The target was the protocatechuate 3,4-dioxygenase alpha subunit from Lentzea.

Target sequence: MTEATPGQTVGPFFHHALAYPGDSELVPFGAAGSVVLHGHVYDGAGDPVPDAMIEIRQADASGVVPAVGGSLRRRGSAFTGWGRCCTDAAGHYWFSTVEPGLPFFAVTVFARGLLDRLFTRIYLPDATDAVDGLVATRETDGRLRFDIHLQGPSETVFFTFPRT

Starting nanobody, numbered sequentially: QVQLQESGGGLVQAGGSLRLSCAASGSKFKVIVWGWYRQAPGKEREFVATINEGGGIRYADSVKGRFTISRDNAKNTVYLQMNSLKPEDTAVYYCAVLVYDYGTPPSLRMYWGQGTQVTVSS

This is the structural model for those sequences.
Amino acid sequence: MTEATPGQTVGPFFHHALAYPGDSELVPFGAAGSVVLHGHVYDGAGDPVPDAMIEIRQADASGVVPAVGGSLRRRGSAFTGWGRCCTDAAGHYWFSTVEPGLPFFAVTVFARGLLDRLFTRIYLPDATDAVDGLVATRETDGRLRFDIHLQGPSETVFFTFPRT
Amino acid sequence: QVQLQESGGGLVQAGGSLRLSCAASGSKFKVIVWGWYRQAPGKEREFVATINEGGGIRYADSVKGRFTISRDNAKNTVYLQMNSLKPEDTAVYYCAVLVYDYGTPPSLRMYWGQGTQVTVSS
């Protein structure tokens, strides 16, 4: 009964992108070497955006990008490097993962009111070539925080691709 | 603040069963993920099982098929049913929880229980 209502997302991509249980745990939380990445999604008025969907892709701690396909996480204990999380009513997202050895998370954002998905990166605080404005904050208990601003004066830097 | 209370540990013969419980109490929080972890003497703490708010479950390979995690959201309680216990399951078992704390500012917090001893004799 419960999961039918997340269909509040717009467009066909959101139907296929509905979060499955466990999609935001790339590794079990609390596992040795794990880190939590979390934050909020805000619109141009500074209001939280519920029902946004955040995808991440990353290398493992050694810097190796897994060869496993990105759109389906099925069987297996292997680290896929891929996760999804829909924001909650407060616009909050989270992932349990490992710090990538290529020191960033590749991020795709889907949200109500976007014509297409947005791409960015979230860099670890110690990344040497991080894009300004895309660096996560390390919190006192080791969690990584990054807030995503879809528009407005604090808008997150999003990448554009040459063909559209 | 969230407090965790574990119970159900003890001594059991190999092949036996135990059921662990962990109850969370406190004000103004929402549980995002429950977890069970264990630490044997001289070893690092290891993951055993997690269950998230949406019902997604993970098990360590060493316990899959023998242990079952479940929860009762009305009681803010997680359980670990441990069957077919082996001497290598001997450890202190810890409950952990990832919660969304509705304080100011709201944030994610992780809390750990004090642990409960499980001893499996040959």

All structures and binding outcomes here were computed, not measured.

The first mutant was G54→V/Y100→K. In CDR2, G54 grazed target P21; in CDR3, Y100 hydrogen-bonded to target H40 and lay against H92. Scoring the pair suggested essentially unchanged binding, so the starting design remained the reference. V54 packed against P21, and K100 formed a salt bridge with target D88, which may have offset the lost tyrosine contacts.

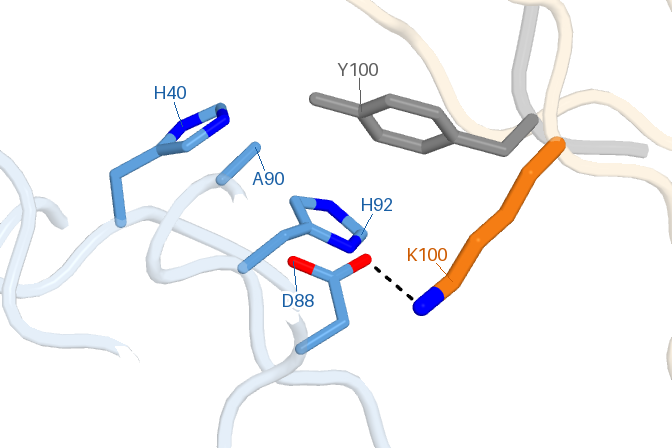
Y100→K near target H40, D88, A90 and H92, with the old side chain gray, the new one orange and target residues blue. The close-ups each come from a single predicted structure, whose polar contacts are dashed; some don't hold up in repeat predictions, and the text doesn't count them.

V33→K/G35→T changed CDR1, where V33 rested on target F29 and W94, and G35 just reached F29. What the pair produced was far weaker predicted binding, with no reliable pose. A long, charged lysine probably suited this aromatic patch poorly, though the threonine could also have contributed.

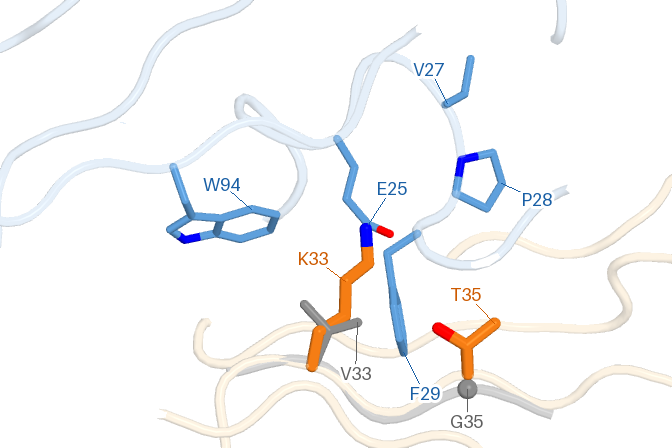
V33→K/G35→T laid onto the reference pose, near target E25, F29 and W94.

G56→L replaced a CDR2 glycine that brushed target P21 and G22. Here the edit greatly raised predicted binding, and the mutant became the reference. L56 itself still only brushed those residues. Elsewhere, binder Y37, F47 and N52 gained contacts with target F29, A31 and E25 respectively, while binder T50 and A96 left F29 and M110 left G30. The binder may have settled differently, but the leucine's own contacts did not explain the gain.

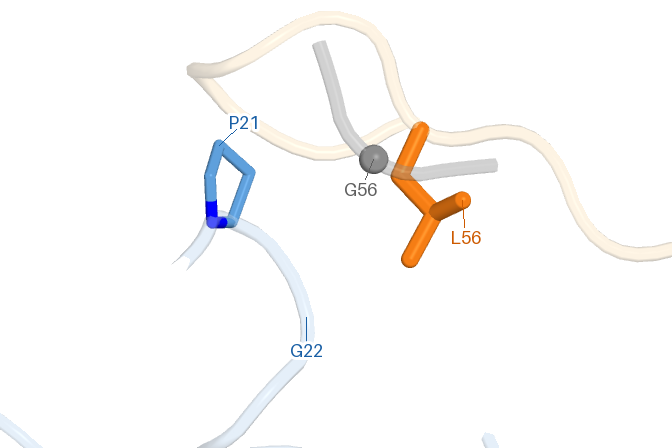
G56→L beside target P21 and G22.

L98→F enlarged a CDR3 residue that sat against target F29 and W94. Modeling suggested that the binder lost much of its affinity. F98 kept both neighbors and also reached target V36, so extra contact was no guarantee of improvement. The rigid ring may have fitted this space less well than leucine.

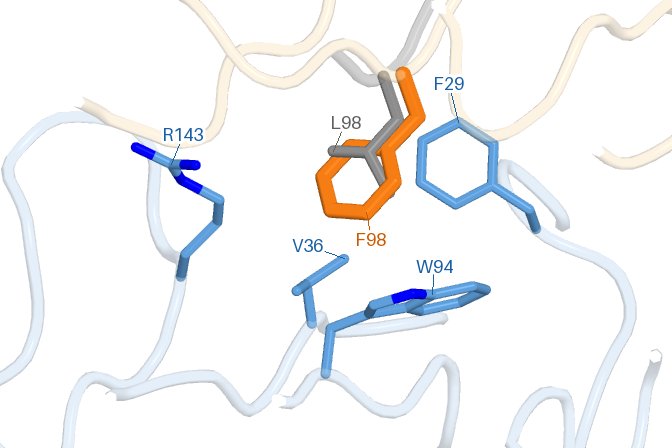
L98→F among target F29, V36 and W94.

I32→Y/M110→S altered CDR1's I32, which touched target W94, and CDR3's M110, which touched target F29. Introduced into the reference, the pair produced a predicted gain in binding, and both edits were carried forward. Y32 stayed on W94 and added hydrogen bonds to target D88 and H92, while S110 remained against F29. Those bonds offered a plausible reason, but neither edit was tested alone.

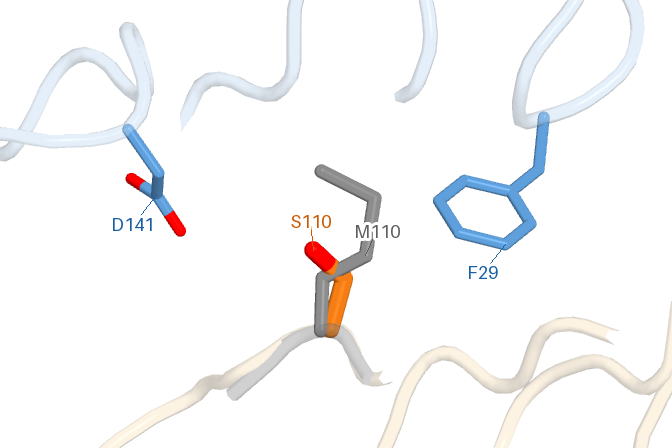
M110→S near target F29 and D141.

V33→M/L98→F changed two residues that shared target F29 and W94. Scoring this mutant suggested much poorer binding, and no dependable pose emerged. L98→F had already been costly alone, so the methionine's part could not be judged.

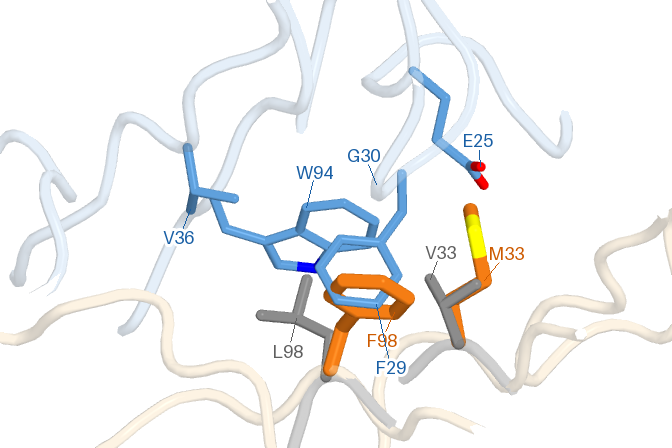
V33→M/L98→F laid onto the reference pose, near target F29, V36 and W94.

L56→V/L98→V shortened the leucine skirting target P21 and G22 and the one against target F29 and W94. What the edits produced was far weaker modeled binding, without a credible pose. Valine may have been too short to fill the space at 98, although the edit at 56 could have shared responsibility.

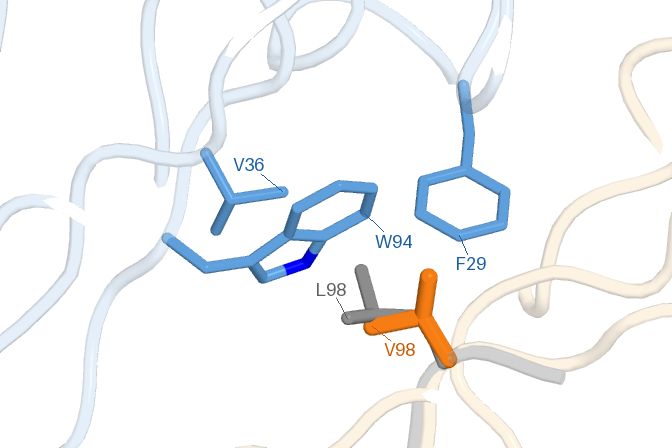
L98→V near target F29, V36 and W94.

Y100→L removed the tyrosine that hydrogen-bonded to target H40 and packed against A90 and H92. Here the edit lowered predicted binding. L100 made only glancing contact with target D88 and H92. Taken with the earlier lysine, this suggested that the position needed a side chain long and polar enough to engage H40 or D88.

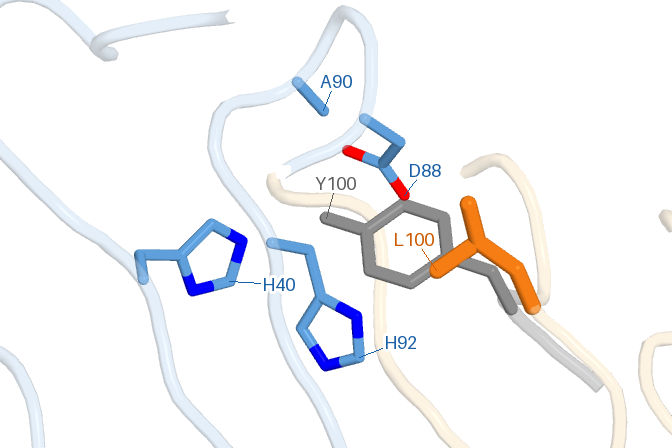
Y100→L near target H40, D88, A90 and H92.

S110→W put a large ring in place of the serine touching target F29. Modeling suggested that the binder lost a great deal of affinity. W110 contacted target F29, V36 and R143; binder L56 gained packing on target G22, and binder R109 no longer lay near the like-charged R143. These apparently helpful changes did not explain the loss, though the ring may have crowded the interface.

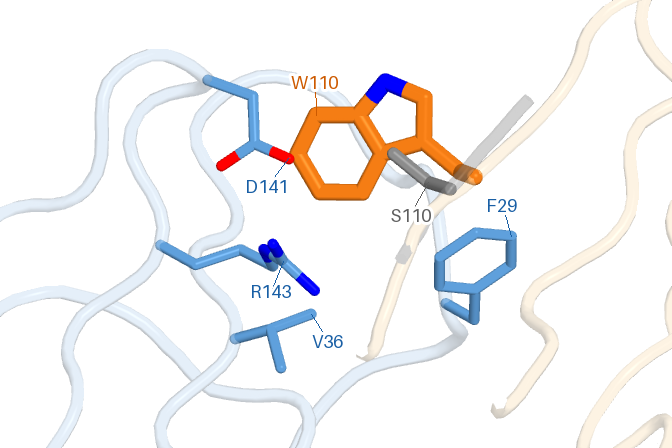
S110→W among target F29, V36, D141 and R143.

S110→G removed the same serine's side chain from beside target F29. Introduced into the reference, it produced a predicted loss in binding, milder than with tryptophan. G110 scarcely reached F29. A small side chain seemed to preserve useful contact here, and glycine may also have loosened the loop.

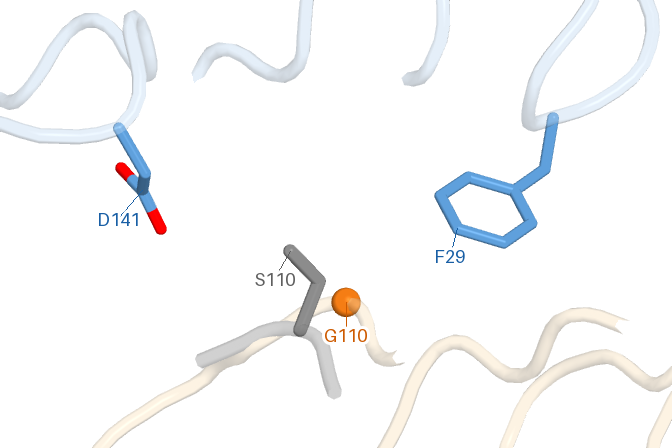
S110→G near target F29 and D141.

V33→R/R58→N changed the valine on target F29 and W94 along with a CDR2 arginine that lay against target E25 and P28 and hydrogen-bonded to the E25 backbone. Scoring the pair suggested much poorer binding, and the model found no convincing pose. Every longer replacement for V33 had now fared badly, hinting at limited room, though each had come with another edit.

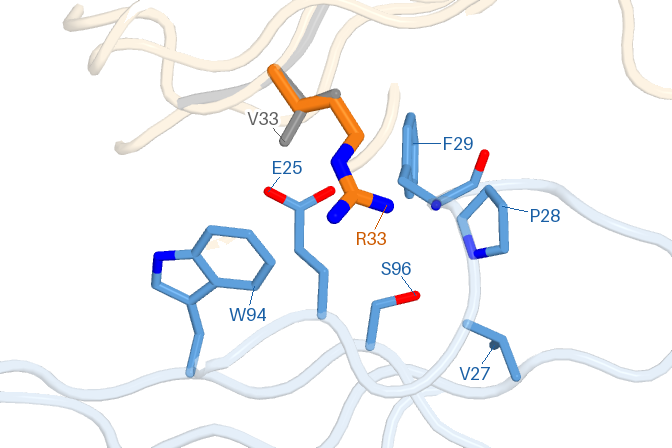
V33→R laid onto the reference pose, near target E25, F29 and W94.

N52→T replaced a CDR2 asparagine that hydrogen-bonded to target E25. What it produced was tighter predicted binding, and this mutant became the reference. T52 packed against E25, while binder T50 took up hydrogen bonding to it. Binder L56 gained contact with target D23, L98 reached target V36, and binder R109 moved clear of target R143. The compact threonine probably allowed a closer fit without leaving the glutamate unpartnered.

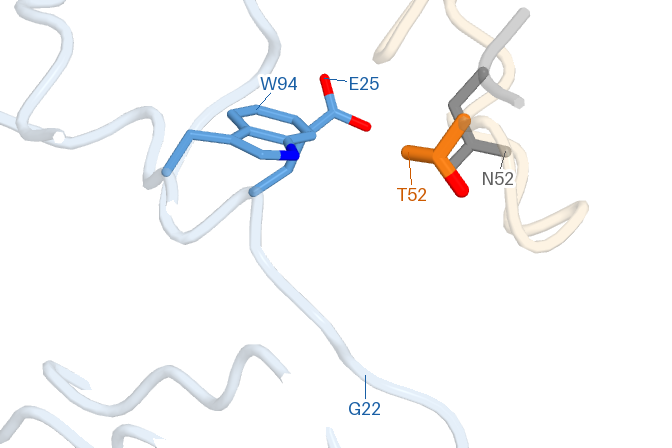
N52→T near target G22, E25 and W94.

L56→G/R58→N changed L56, now against target D23, and R58, which hydrogen-bonded to the backbones of target E25 and G76, packed on E25 and P28, and sat near the like-charged R74. Here the edits kept predicted binding about steady and were not adopted. G56 only skimmed target P21 and G22, and binder S110 lost contact with target F29. N58 hydrogen-bonded to E25 and stayed on P28. The leucine's earlier benefit thus appeared to depend on its surroundings.

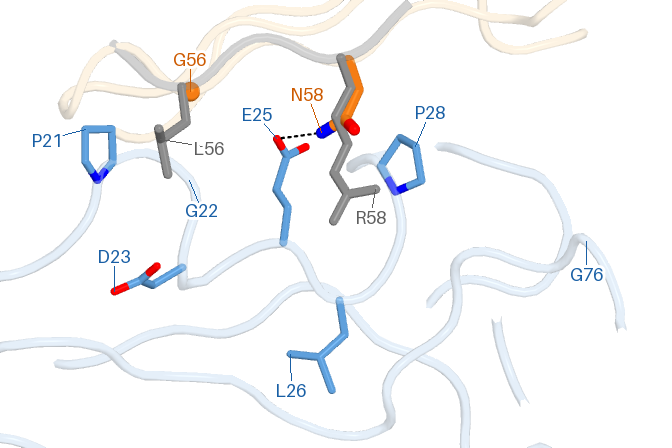
L56→G/R58→N along target P21, G22, D23, E25 and P28.

T52→L enlarged the threonine resting on target E25. Modeling suggested that the binder lost affinity. L52 touched both E25 and target W94, and binder R58 gained a salt bridge with E25, so lost contacts did not account for the result. A bulkier, wholly nonpolar side chain may have suited the glutamate's surroundings less well.

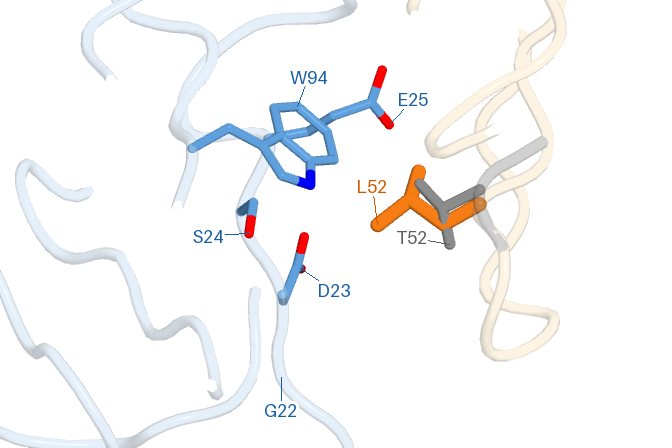
T52→L near target D23, E25 and W94.

G54→Q/R58→N paired a glycine lacking steady target contact with the arginine spanning target E25, P28 and G76. Introduced into the reference, the edits produced no net change in predicted binding and were set aside. Q54 packed against target G22 and hydrogen-bonded to S24, including its backbone, while N58 again engaged E25 and P28. The glutamine's new bonds may only have repaid the cost of shedding water.

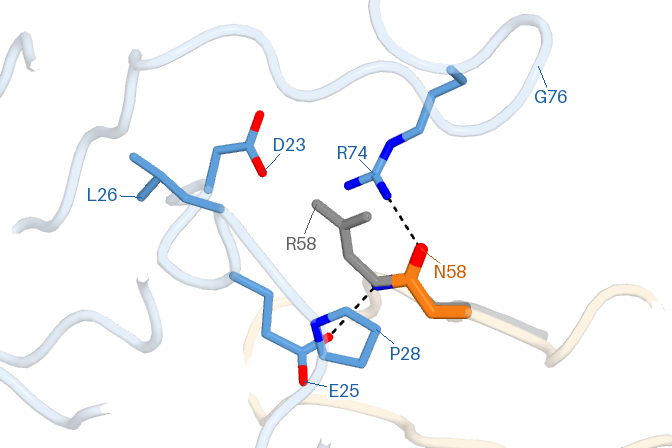
R58→N, from the G54→Q/R58→N mutant, near target E25, P28, R74 and G76.

R58→N was then made alone, removing the arginine from target E25, P28 and G76. Scoring it suggested roughly unchanged binding, and the reference stood. N58 hydrogen-bonded to E25 and packed on P28; losing the G76 bond was perhaps balanced by relieving repulsion from target R74. This pointed to V33→R as the likely cause of the earlier V33→R/R58→N loss, and implied that L56→G and G54→Q each mattered little alongside N58.

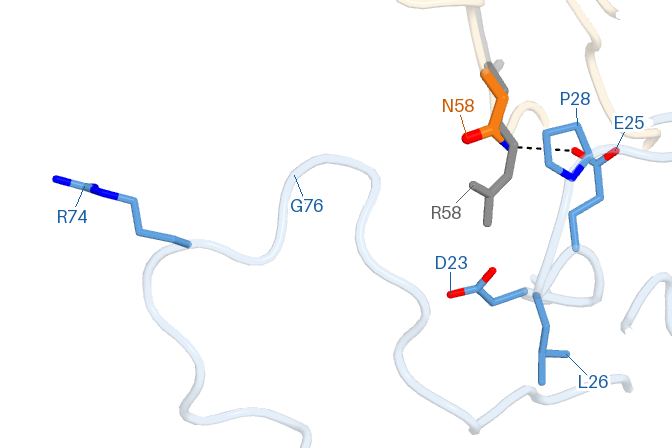
R58→N alone, near target E25, P28, R74 and G76.

The best design overall carried I32→Y/N52→T/G56→L/M110→S. It had a confidently modeled interface and was predicted to bind far better than the starting nanobody.

Final sequence: QVQLQESGGGLVQAGGSLRLSCAASGSKFKVYVWGWYRQAPGKEREFVATITEGGLIRYADSVKGRFTISRDNAKNTVYLQMNSLKPEDTAVYYCAVLVYDYGTPPSLRSYWGQGTQVTVSS

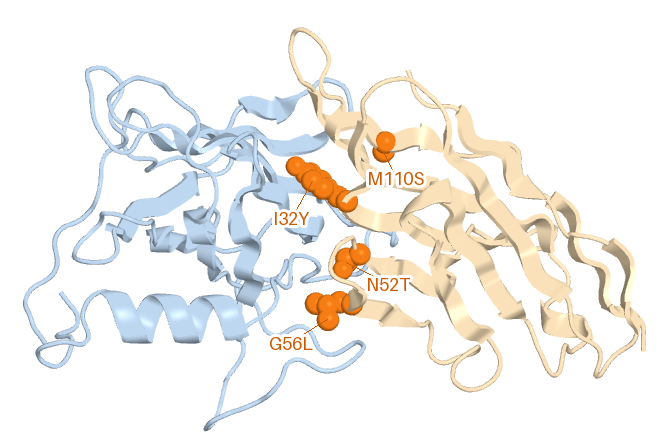
The final complex, with the target pale blue, the binder pale orange and the side chains that differed from the start as orange spheres.

The predictions favored a closely fitted nonpolar center, with binder V33 and L98 against target F29 and W94, and a small serine at 110 beside F29. Around it, they favored side chains that could both pack and hydrogen-bond: binder Y32, introduced together with S110, reached target D88 and H92, and Y100 reached target H40. Binder Y37 and F47 held the target loop from P28 to A31, and L108 lay against target H38, H92 and R143, although none of these three binder positions was varied.

Near target E25, the predictions favored compact threonine at binder position 52, supported by T50, and accepted either arginine or asparagine at 58. Leucine at 56 helped greatly at first but later appeared dispensable, and position 54 seemed tolerant. The edits to avoid were large aromatics at 98 or 110, glycine at 110, leucine at 52 or 100 and, on evidence from paired edits, long or charged side chains at 33 and valine at 98. Added contacts alone were a poor guide to predicted affinity.